# Editing a minibinder against a virion morphogenesis protein

Target, a virion morphogenesis protein or one domain of it: MINLSIETNDALKQVEVLFDELDSALDVDEILDDAATTLLSRTIRRFRAQTTPDGQSWKVSKSAQIRMSGGYTWSNGKKVTGGHTLYATGKLFQSFNIIDGGKGERRIVNTAPYAIYLNYQNNGQWQFLGAGEQDIQLMVNLVNARIEQALR

Starting binder, 65 residues: MLEELIKKLMKKSKRLFKAFIDGDDEEEIPEEDVDGEAKKVQALYLKLIKEYGEDEVEEIMKKVN

Predicted starting complex, target first:
């Protein structure tokens, strides 16, 4: 079993590929890094597009509507305008990271204090972490391509 | 029970959302303690993922909210 696990805060689906018969020519860490970087890039892209990993559009939040209509004042006195759903100051967007899970594992996480709540609340209406079916297929294809290259 | 643990996890994460986004100094969790509590919430989440699997935890997470 190949220990490729790509997890995000709250909803990561894992892709596991078996490596038991792999030649010493495979660099498992390189494969994991490539896969994690690809999934992170797709995660960021979906956040900007305001879509879930399954391709559904996020509902526009009430706070985003207010920010687009002239803004509001944070309780600490800071004025906040513009942005979009889940993006006021950019803290959540800037908190995506890849962490080394050990045992040949990589995880995509969001380290904002409230990321788990936002990712799952209201049946995942604003899900930004997770792997959709296309993400999983891309990871499998990436691993298979590396295995085929190594077996040449 | 896994569902009860997940309900507690979601409630704590929601409390952190209100404390952090609202910026109200009258919250009972100091800014330094918010960081510590956030790390505990993430660690528990990752532990549940490893113990029960991502699909099961995700399904329950969406169900309790």
């Amino acid at each position: 079993m190949i220990n490729l696990s790509i997890e995000t805060n709250d909803a990561l689906k894992q892709v596991e590929v078996l490596f038991d018969e792999l030649d010493s020519a495979l660099d498992v860490d390189e494969i994991l890094d490539d896969a994690a970087t690809t999934l992170l890039s797709r995660t960021i892209r979906r956040f900007r597009a305001q879509t879930t990993p399954d391709g559904q559009s996020w509902k526009v939040s009430k706070s985003a509507q207010i920010r687009m209509s002239g803004g509001y004042t944070w309780s600490n006195g800071k004025k906040v305008t513009g942005g979009h759903t889940l993006y006021a100051t950019g803290k959540l967007f800037q908190s995506f990271n890849i962490i080394d899970g050990g045992k040949g594992e990589r995880r995509i996480v969001n380290t904002a204090p409230y990321a788990i709540y936002l990712n799952y609340q209201n049946n995942g209406q604003w899900q930004f972490l997770g792997a959709g079916e296309q993400d999983i297929q891309l990871m499998v294809n990436l691993v298979n391509a590396r295995i085929e290259q190594a077996l040449r | 029970m896994l569902e009860e643990l997940i309900k507690k996890l979601m409630k704590k994460s929601k409390r952190l959302f209100k404390a952090f986004i609202d910026g109200d100094d009258e919250e009972e969790i100091p800014e330094e303690d918010v960081d510590g509590e956030a790390k505990k919430v993430q660690a528990l989440y990752l532990k549940l993922i490893k113990e029960y699997g991502e699909d099961e935890v995700e399904e329950i997470m969406k169900k309790v909210n």

The site on the target included a helix bearing Y114, I116, Y117 and Y120, with P113 just before it. It also took in strand residues I99, R107 and V109, and a mixed polar and aromatic region around R67, W74 and K91. All structures and binding changes here came from a computational model assessing predicted interfaces, and none was measured.

Each variant was made from the parent, the best design at that point.

## The binder's helices and long loop

The first variant combined E28Y in the loop with Q42F in helix 2. The starting binder could not be placed reliably on the target, so its contacts were unknown. With these edits, the binder was predicted to bind less tightly. Its placement stayed uncertain, leaving no structural explanation.

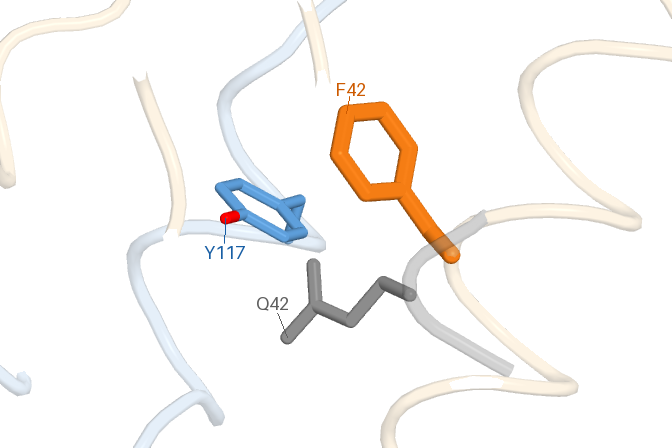
Q42F near target Y117, with the old side chain gray, the new one orange and the target's residues blue. These views use one predicted model apiece and draw its polar contacts as dashes; a bond that most other predictions lack is treated as absent in the text.

Next came M10K, K14Q and F20W in helix 1, with M61L in helix 3. The predicted affinity trailed that of the parent. Again, no dependable contacts were available to explain it.

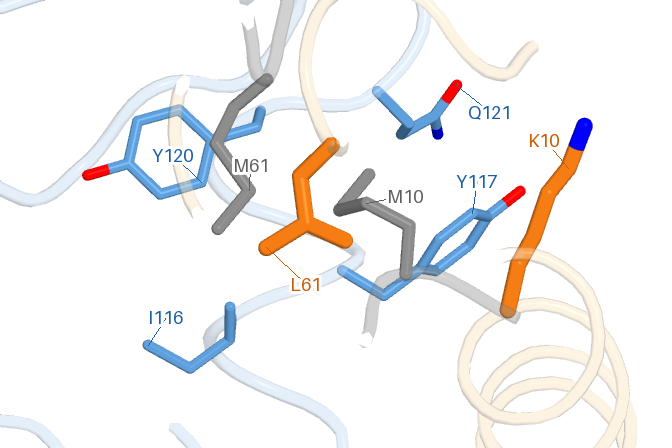
M10K and M61L with target I116, Y117, Y120 and Q121.

S13R and K62R put arginines into helices 1 and 3. Status of the pair: computed affinity diminished versus the parent. The binding mode remained unresolved, as did the cause.

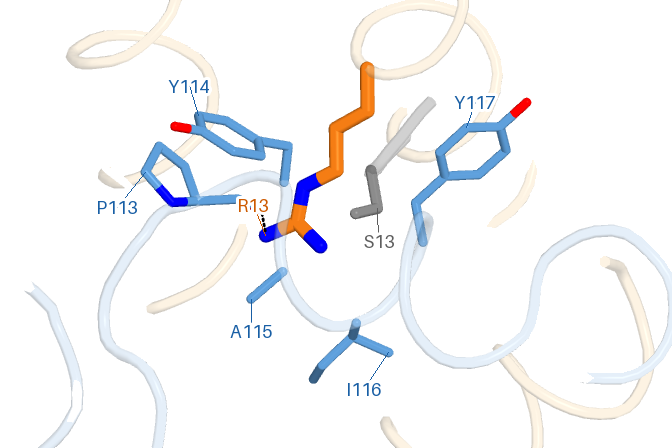
S13R with target P113 through Y117.

F17V, F20L, Y45R and M61Q removed three aromatic rings and a methionine. Introduced together, they were a setback for predicted binding. Losing nonpolar surface may have mattered, but there was no reliable complex to check.

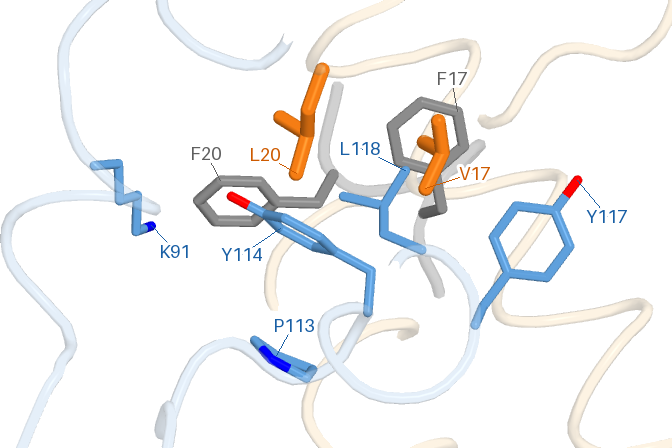
F17V and F20L with target K91, P113, Y114, Y117 and L118.

E28Y and M61L were then paired. With these edits, the modelled binder appeared to bind more tightly, and it became the parent. It now had a defined placement, with L61 against target Y120 and Y28 grazing target S75. Leucine against an aromatic ring was a plausible gain, though neither edit was tested alone. Both had appeared in losing variants, so their company evidently mattered.

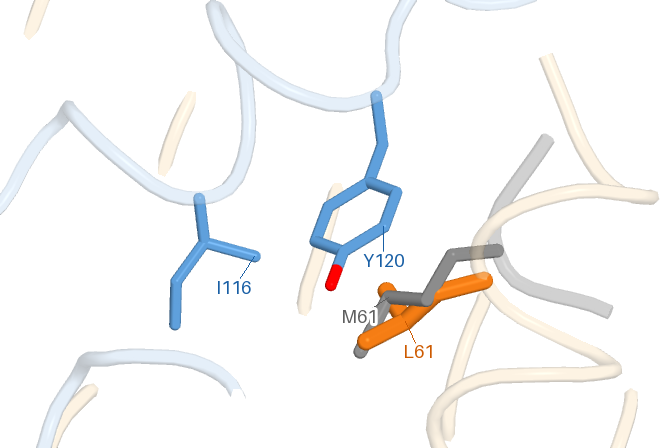
M61L with target I116 and Y120.

## Around target P113 and the target's N-terminus

S13V and A38M enlarged two small residues. Binder S13 had hydrogen-bonded to the backbone of target P113 and Y117, while A38 rested on P113. The predicted affinity fell far below the parent's, and the placement became uncertain. Valine lacks serine's hydroxyl, which may explain the loss, although methionine could also have fitted poorly.

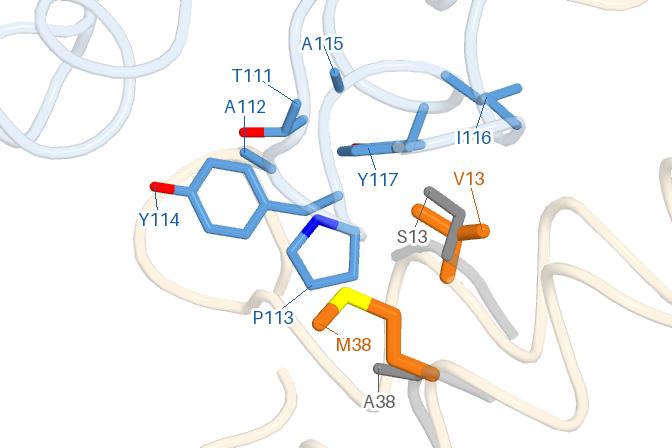
S13V and A38M with target T111 through Y117.

Y45V came with E54L. Binder Y45 had lain against target L4, S5, I6 and I116, and E54 had formed salt bridges with target K13 and R107, close to the like-charged E105. Predicted affinity was diminished, and no clear binding mode emerged. Lost packing and charge pairing may have outweighed any relief of repulsion.

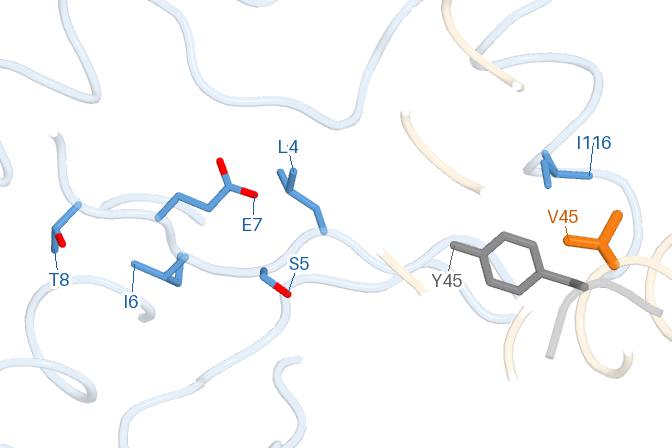
Y45V with target L4 through T8 and I116.

## The acidic loop and helix 2

D22F and Q42K replaced an aspartate hydrogen-bonded to the backbone of target A88, T89 and L92, and a glutamine touching target L4. The pair was a large setback for predicted binding, and the binder could no longer be placed reliably. One likely cost was that a phenyl ring cannot replace those hydrogen bonds.

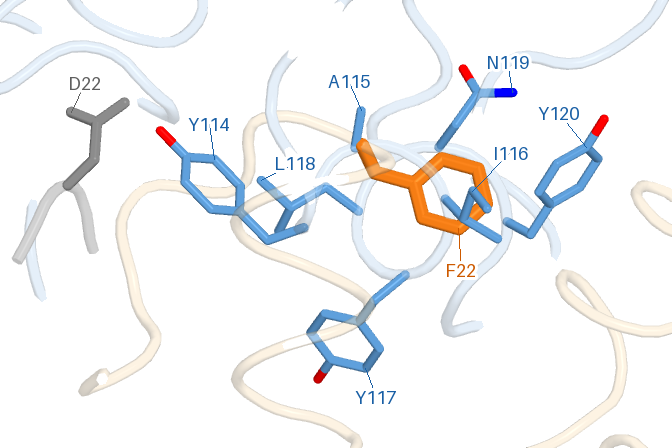
D22F with target Y114 through Y120.

G23L and E26Q altered loop residues with little direct involvement: G23 brushed target Y72 and W74, and E26 had no consistent partner. With these edits, the binder was predicted to bind far less tightly and lost its defined placement. The contacts did not explain this, though the loop may have needed glycine's flexibility or glutamate's charge.

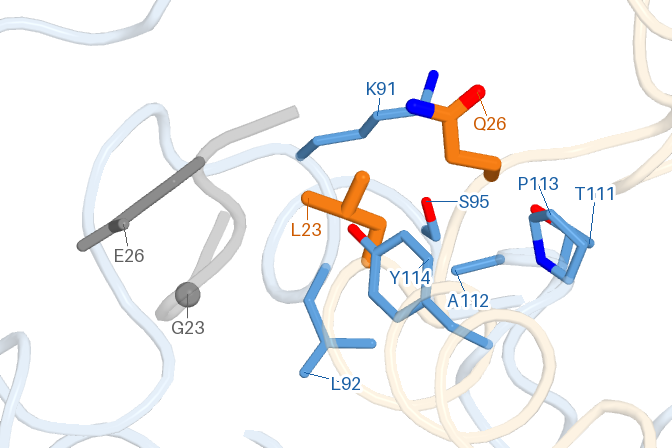
E26Q and G23L with target K91, L92, S95 and T111 through Y114.

I21V, D22E, Q42F and Y45Q were made together. In the parent, I21 touched target W74, D22 held the backbone around target T89, and Q42 and Y45 lay against the target's N-terminal stretch. The predicted affinity exceeded the parent's, and all four edits were carried forward.

The binder shifted on the target. V21 met target Y114, while E22 lay against target W74 and hydrogen-bonded to S75. F42 settled among target M1, I99, V109 and T111, and Q45 touched target M1 and I116. Unedited D24 gained contacts with target S61, K62 and S63, and binder E54 moved away from target E105. The gain probably reflected this whole rearrangement, and no single edit could be credited. Q42F had, after all, been part of a losing variant on the starting binder.

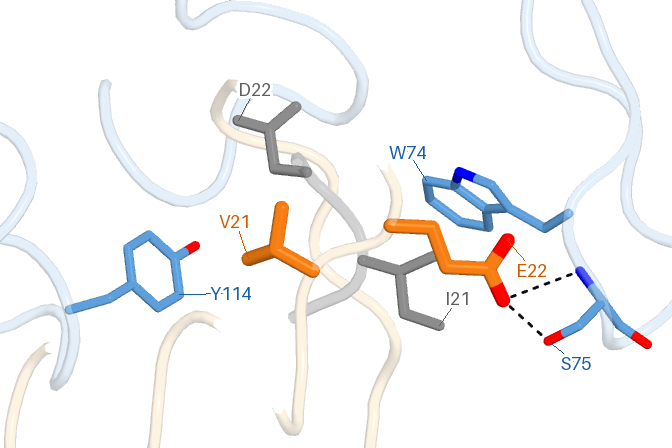
D22E and I21V with target W74, S75 and Y114.

The next variant carried L16A, D25E, E26R and E58Y. Binder L16 had touched target P113, and E58 had hydrogen-bonded to target Y120. In the loop, D25 had paired with target R67 and bonded to S61 and L86, while E26 bonded to target A88, T89 and K91. Status of this set: computed affinity greatly diminished, with no dependable placement. Reversing one charge and lengthening its neighbour plausibly disrupted the loop's polar network, though the helix edits may have contributed.

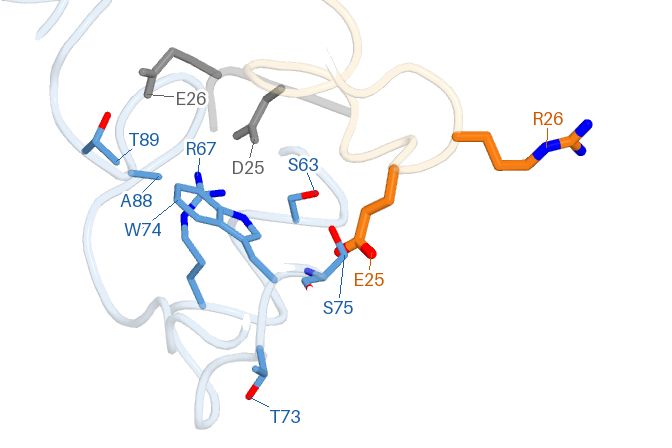
D25E and E26R with target S63, R67, W74, S75, A88 and T89.

I6A and A38F followed. Binder I6 had no persistent target contact, and A38 sat against target P113. Introduced together, the edits were a large improvement for predicted binding, and this variant became the parent.

A6 remained uninvolved, whereas F38 reached target I99, V109 and T111, taking over the T111 contact from F42. Binder I29 gained target K91, and E37 and V41 gained target P113. Binder D24 stopped packing against target S61, and E58 lost its hydrogen bond to target Y120. A second ring covering the largely nonpolar strand surface was the likeliest reason for the gain, although an indirect effect of I6A could not be excluded.

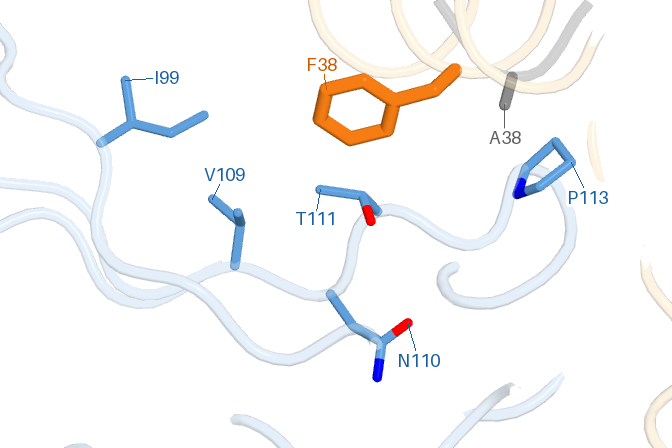
A38F with target I99, V109, N110, T111 and P113.

K14R, E22P, Y28F and E37R changed four contacting residues. K14 had touched target Y117, E22 had bonded to target S75, E22 and Y28 had lain against target W74, and E37 had met target P113. With these edits, the binder was predicted to bind far less tightly.

R14 kept target Y117, but P22 moved to target Y72, F28 moved to target A88 and Y114, and R37 found no lasting partner. Binder F20 lost target P113 and Y114, and I29 lost target K91. New contacts, from E27 to target L86 and a salt bridge from E54 to target R107, apparently could not offset these losses and those at W74 and S75.

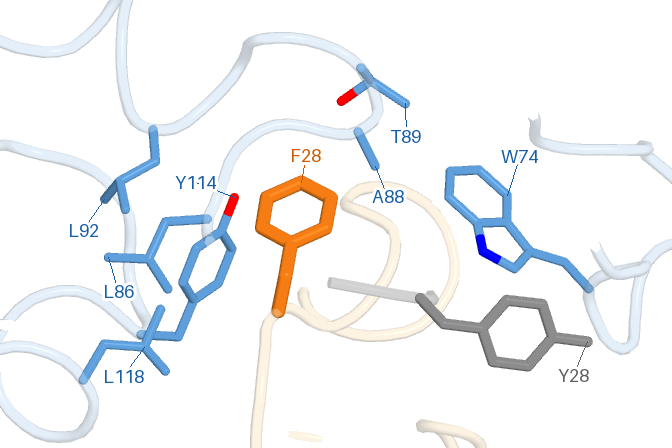
Y28F with target W74, L86, A88, T89, L92, Y114 and L118.

V34L and D35E each added one carbon to a helix 2 side chain. V34 had rested on target P113, while D35 had no regular partner. The predicted affinity trailed the parent's by a wide margin, and the binding mode became unclear. Leucine may have crowded P113, but the contacts offered little explanation for so large an effect.

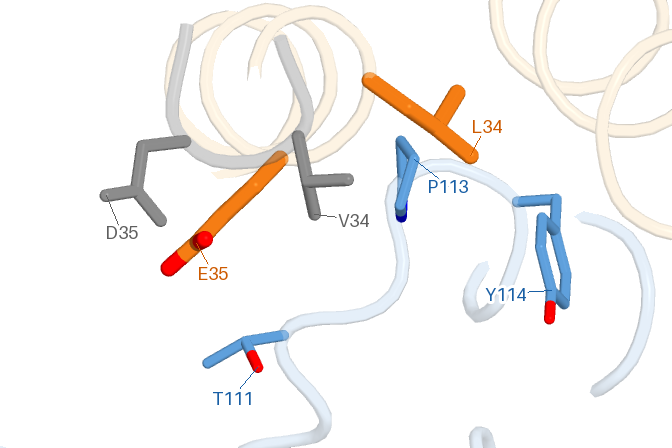
V34L and D35E with target T111, P113 and Y114.

## The target's aromatic helix, strands and polar rim

F17Q and F38Y changed two phenylalanines. F17 had nestled against target Y114, Y117 and L118, and F38 against target I99, V109 and T111. Predicted affinity was sharply diminished, and no reliable complex remained. Both edits brought polar groups to largely nonpolar contacts, where shedding water without gaining a hydrogen bond was probably costly.

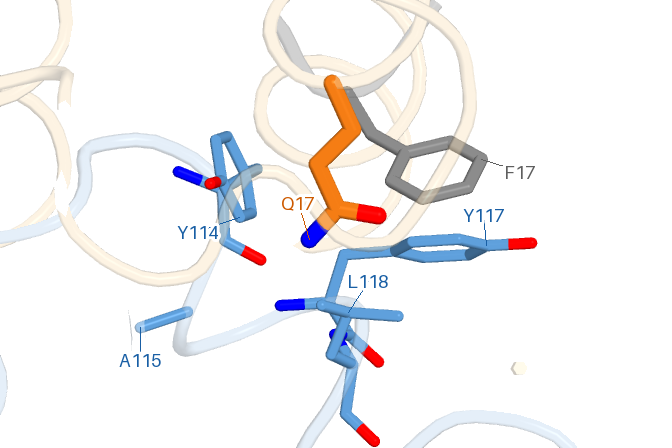
F17Q with target Y114, A115, Y117 and L118.

L9F was paired with E26K. L9 had touched target I116, and in this parent E26 formed a salt bridge with target R67 and lay against W74. The pair was a major setback for modelled binding and left the placement unresolved. Lysine would be expected to repel R67, and the larger ring at position 9 may also have fitted badly.

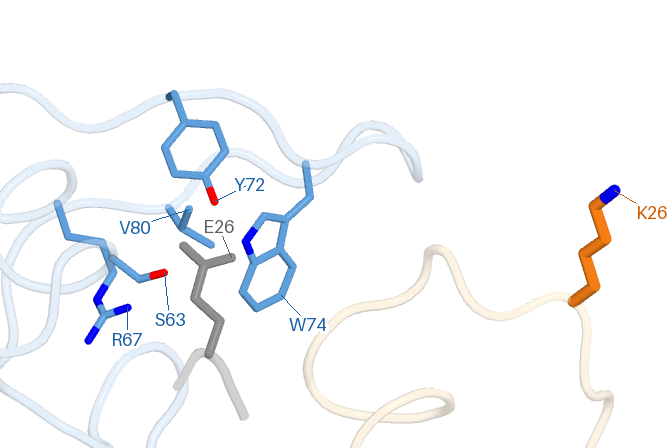
E26K with target S63, R67, Y72, W74 and V80.

K14M and F42Q altered the lysine beside target Y117 and the ring contacting target M1, I99, R107 and V109. With these edits, the binder was expected to bind far less tightly, and its position became uncertain. Restoring the original glutamine probably weakened the nonpolar patch shared with F38, though K14M could have shared the blame.

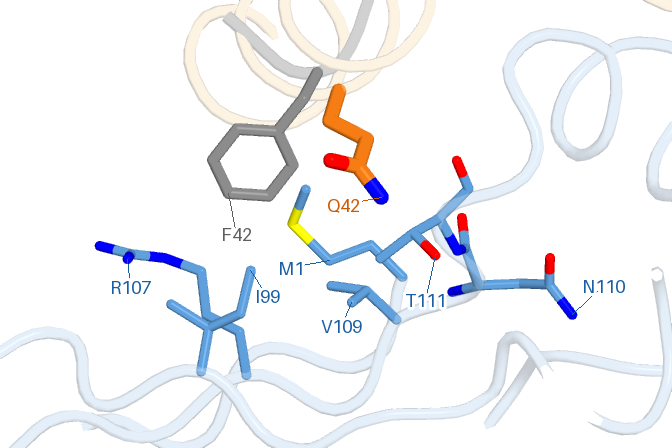
F42Q with target M1, I99, R107 and V109 through T111.

E27Y and E58S removed two glutamates. E27 had bonded to the backbone of target K91 and touched L92 and Y114, while E58 lay against target Y120 and bonded to Q127. The computed affinity fell far short of the parent's.

The binder shifted, leaving Y27 without a stable partner, although S58 hydrogen-bonded to target Y120. Binder F38 gained target P113, but F20 lost target P113 and Y114, and E22 lost target W74. E27 may have helped hold the loop and the end of helix 1 in register.

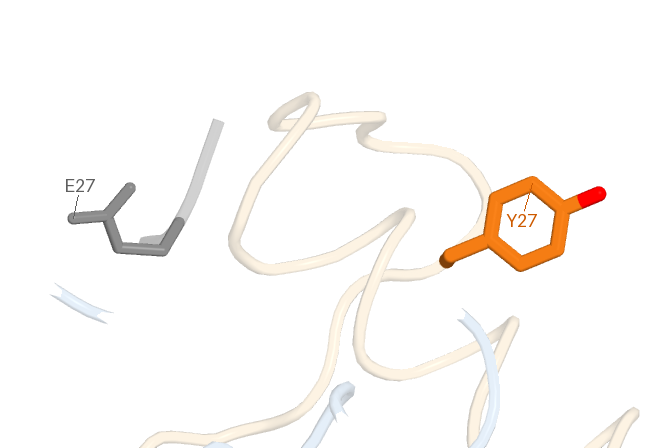
E27Y, with no target residue near enough to be drawn.

## The whole interface

The best design carried I6A, I21V, D22E, E28Y, A38F, Q42F, Y45Q and M61L. It was predicted to bind far better than the start, with a confidently modelled interface.

Final binder: MLEELAKKLMKKSKRLFKAFVEGDDEEYIPEEDVDGEFKKVFALQLKLIKEYGEDEVEEILKKVN

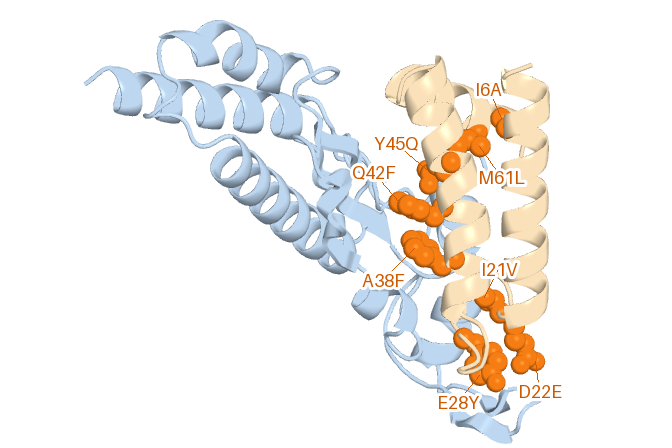
The final complex, with the target pale blue, the binder pale orange and side chains that differ from the start as orange spheres.

The predictions favored nonpolar side chains on two target surfaces. Binder F38 and F42 covered the strands at target I99 and V109. Binder L9, M10, F17, F20 and L61 lined the stretch from target P113 to Y120, where the small, polar binder S13 bonded to the backbone and V34 and V41 fitted against the proline.

They also favored an acidic binder loop: E22 at target S75, D24 at target K62 and S63, D25 and E26 at target R67, and E27 at target K91, with binder Y28 resting on target W74.

Because every variant carried several edits, these preferences remained inferences. The predictions argued against polar replacements for binder F17, F38 and F42, larger side chains at positions 13 and 34, and removing or reversing the loop's negative charges.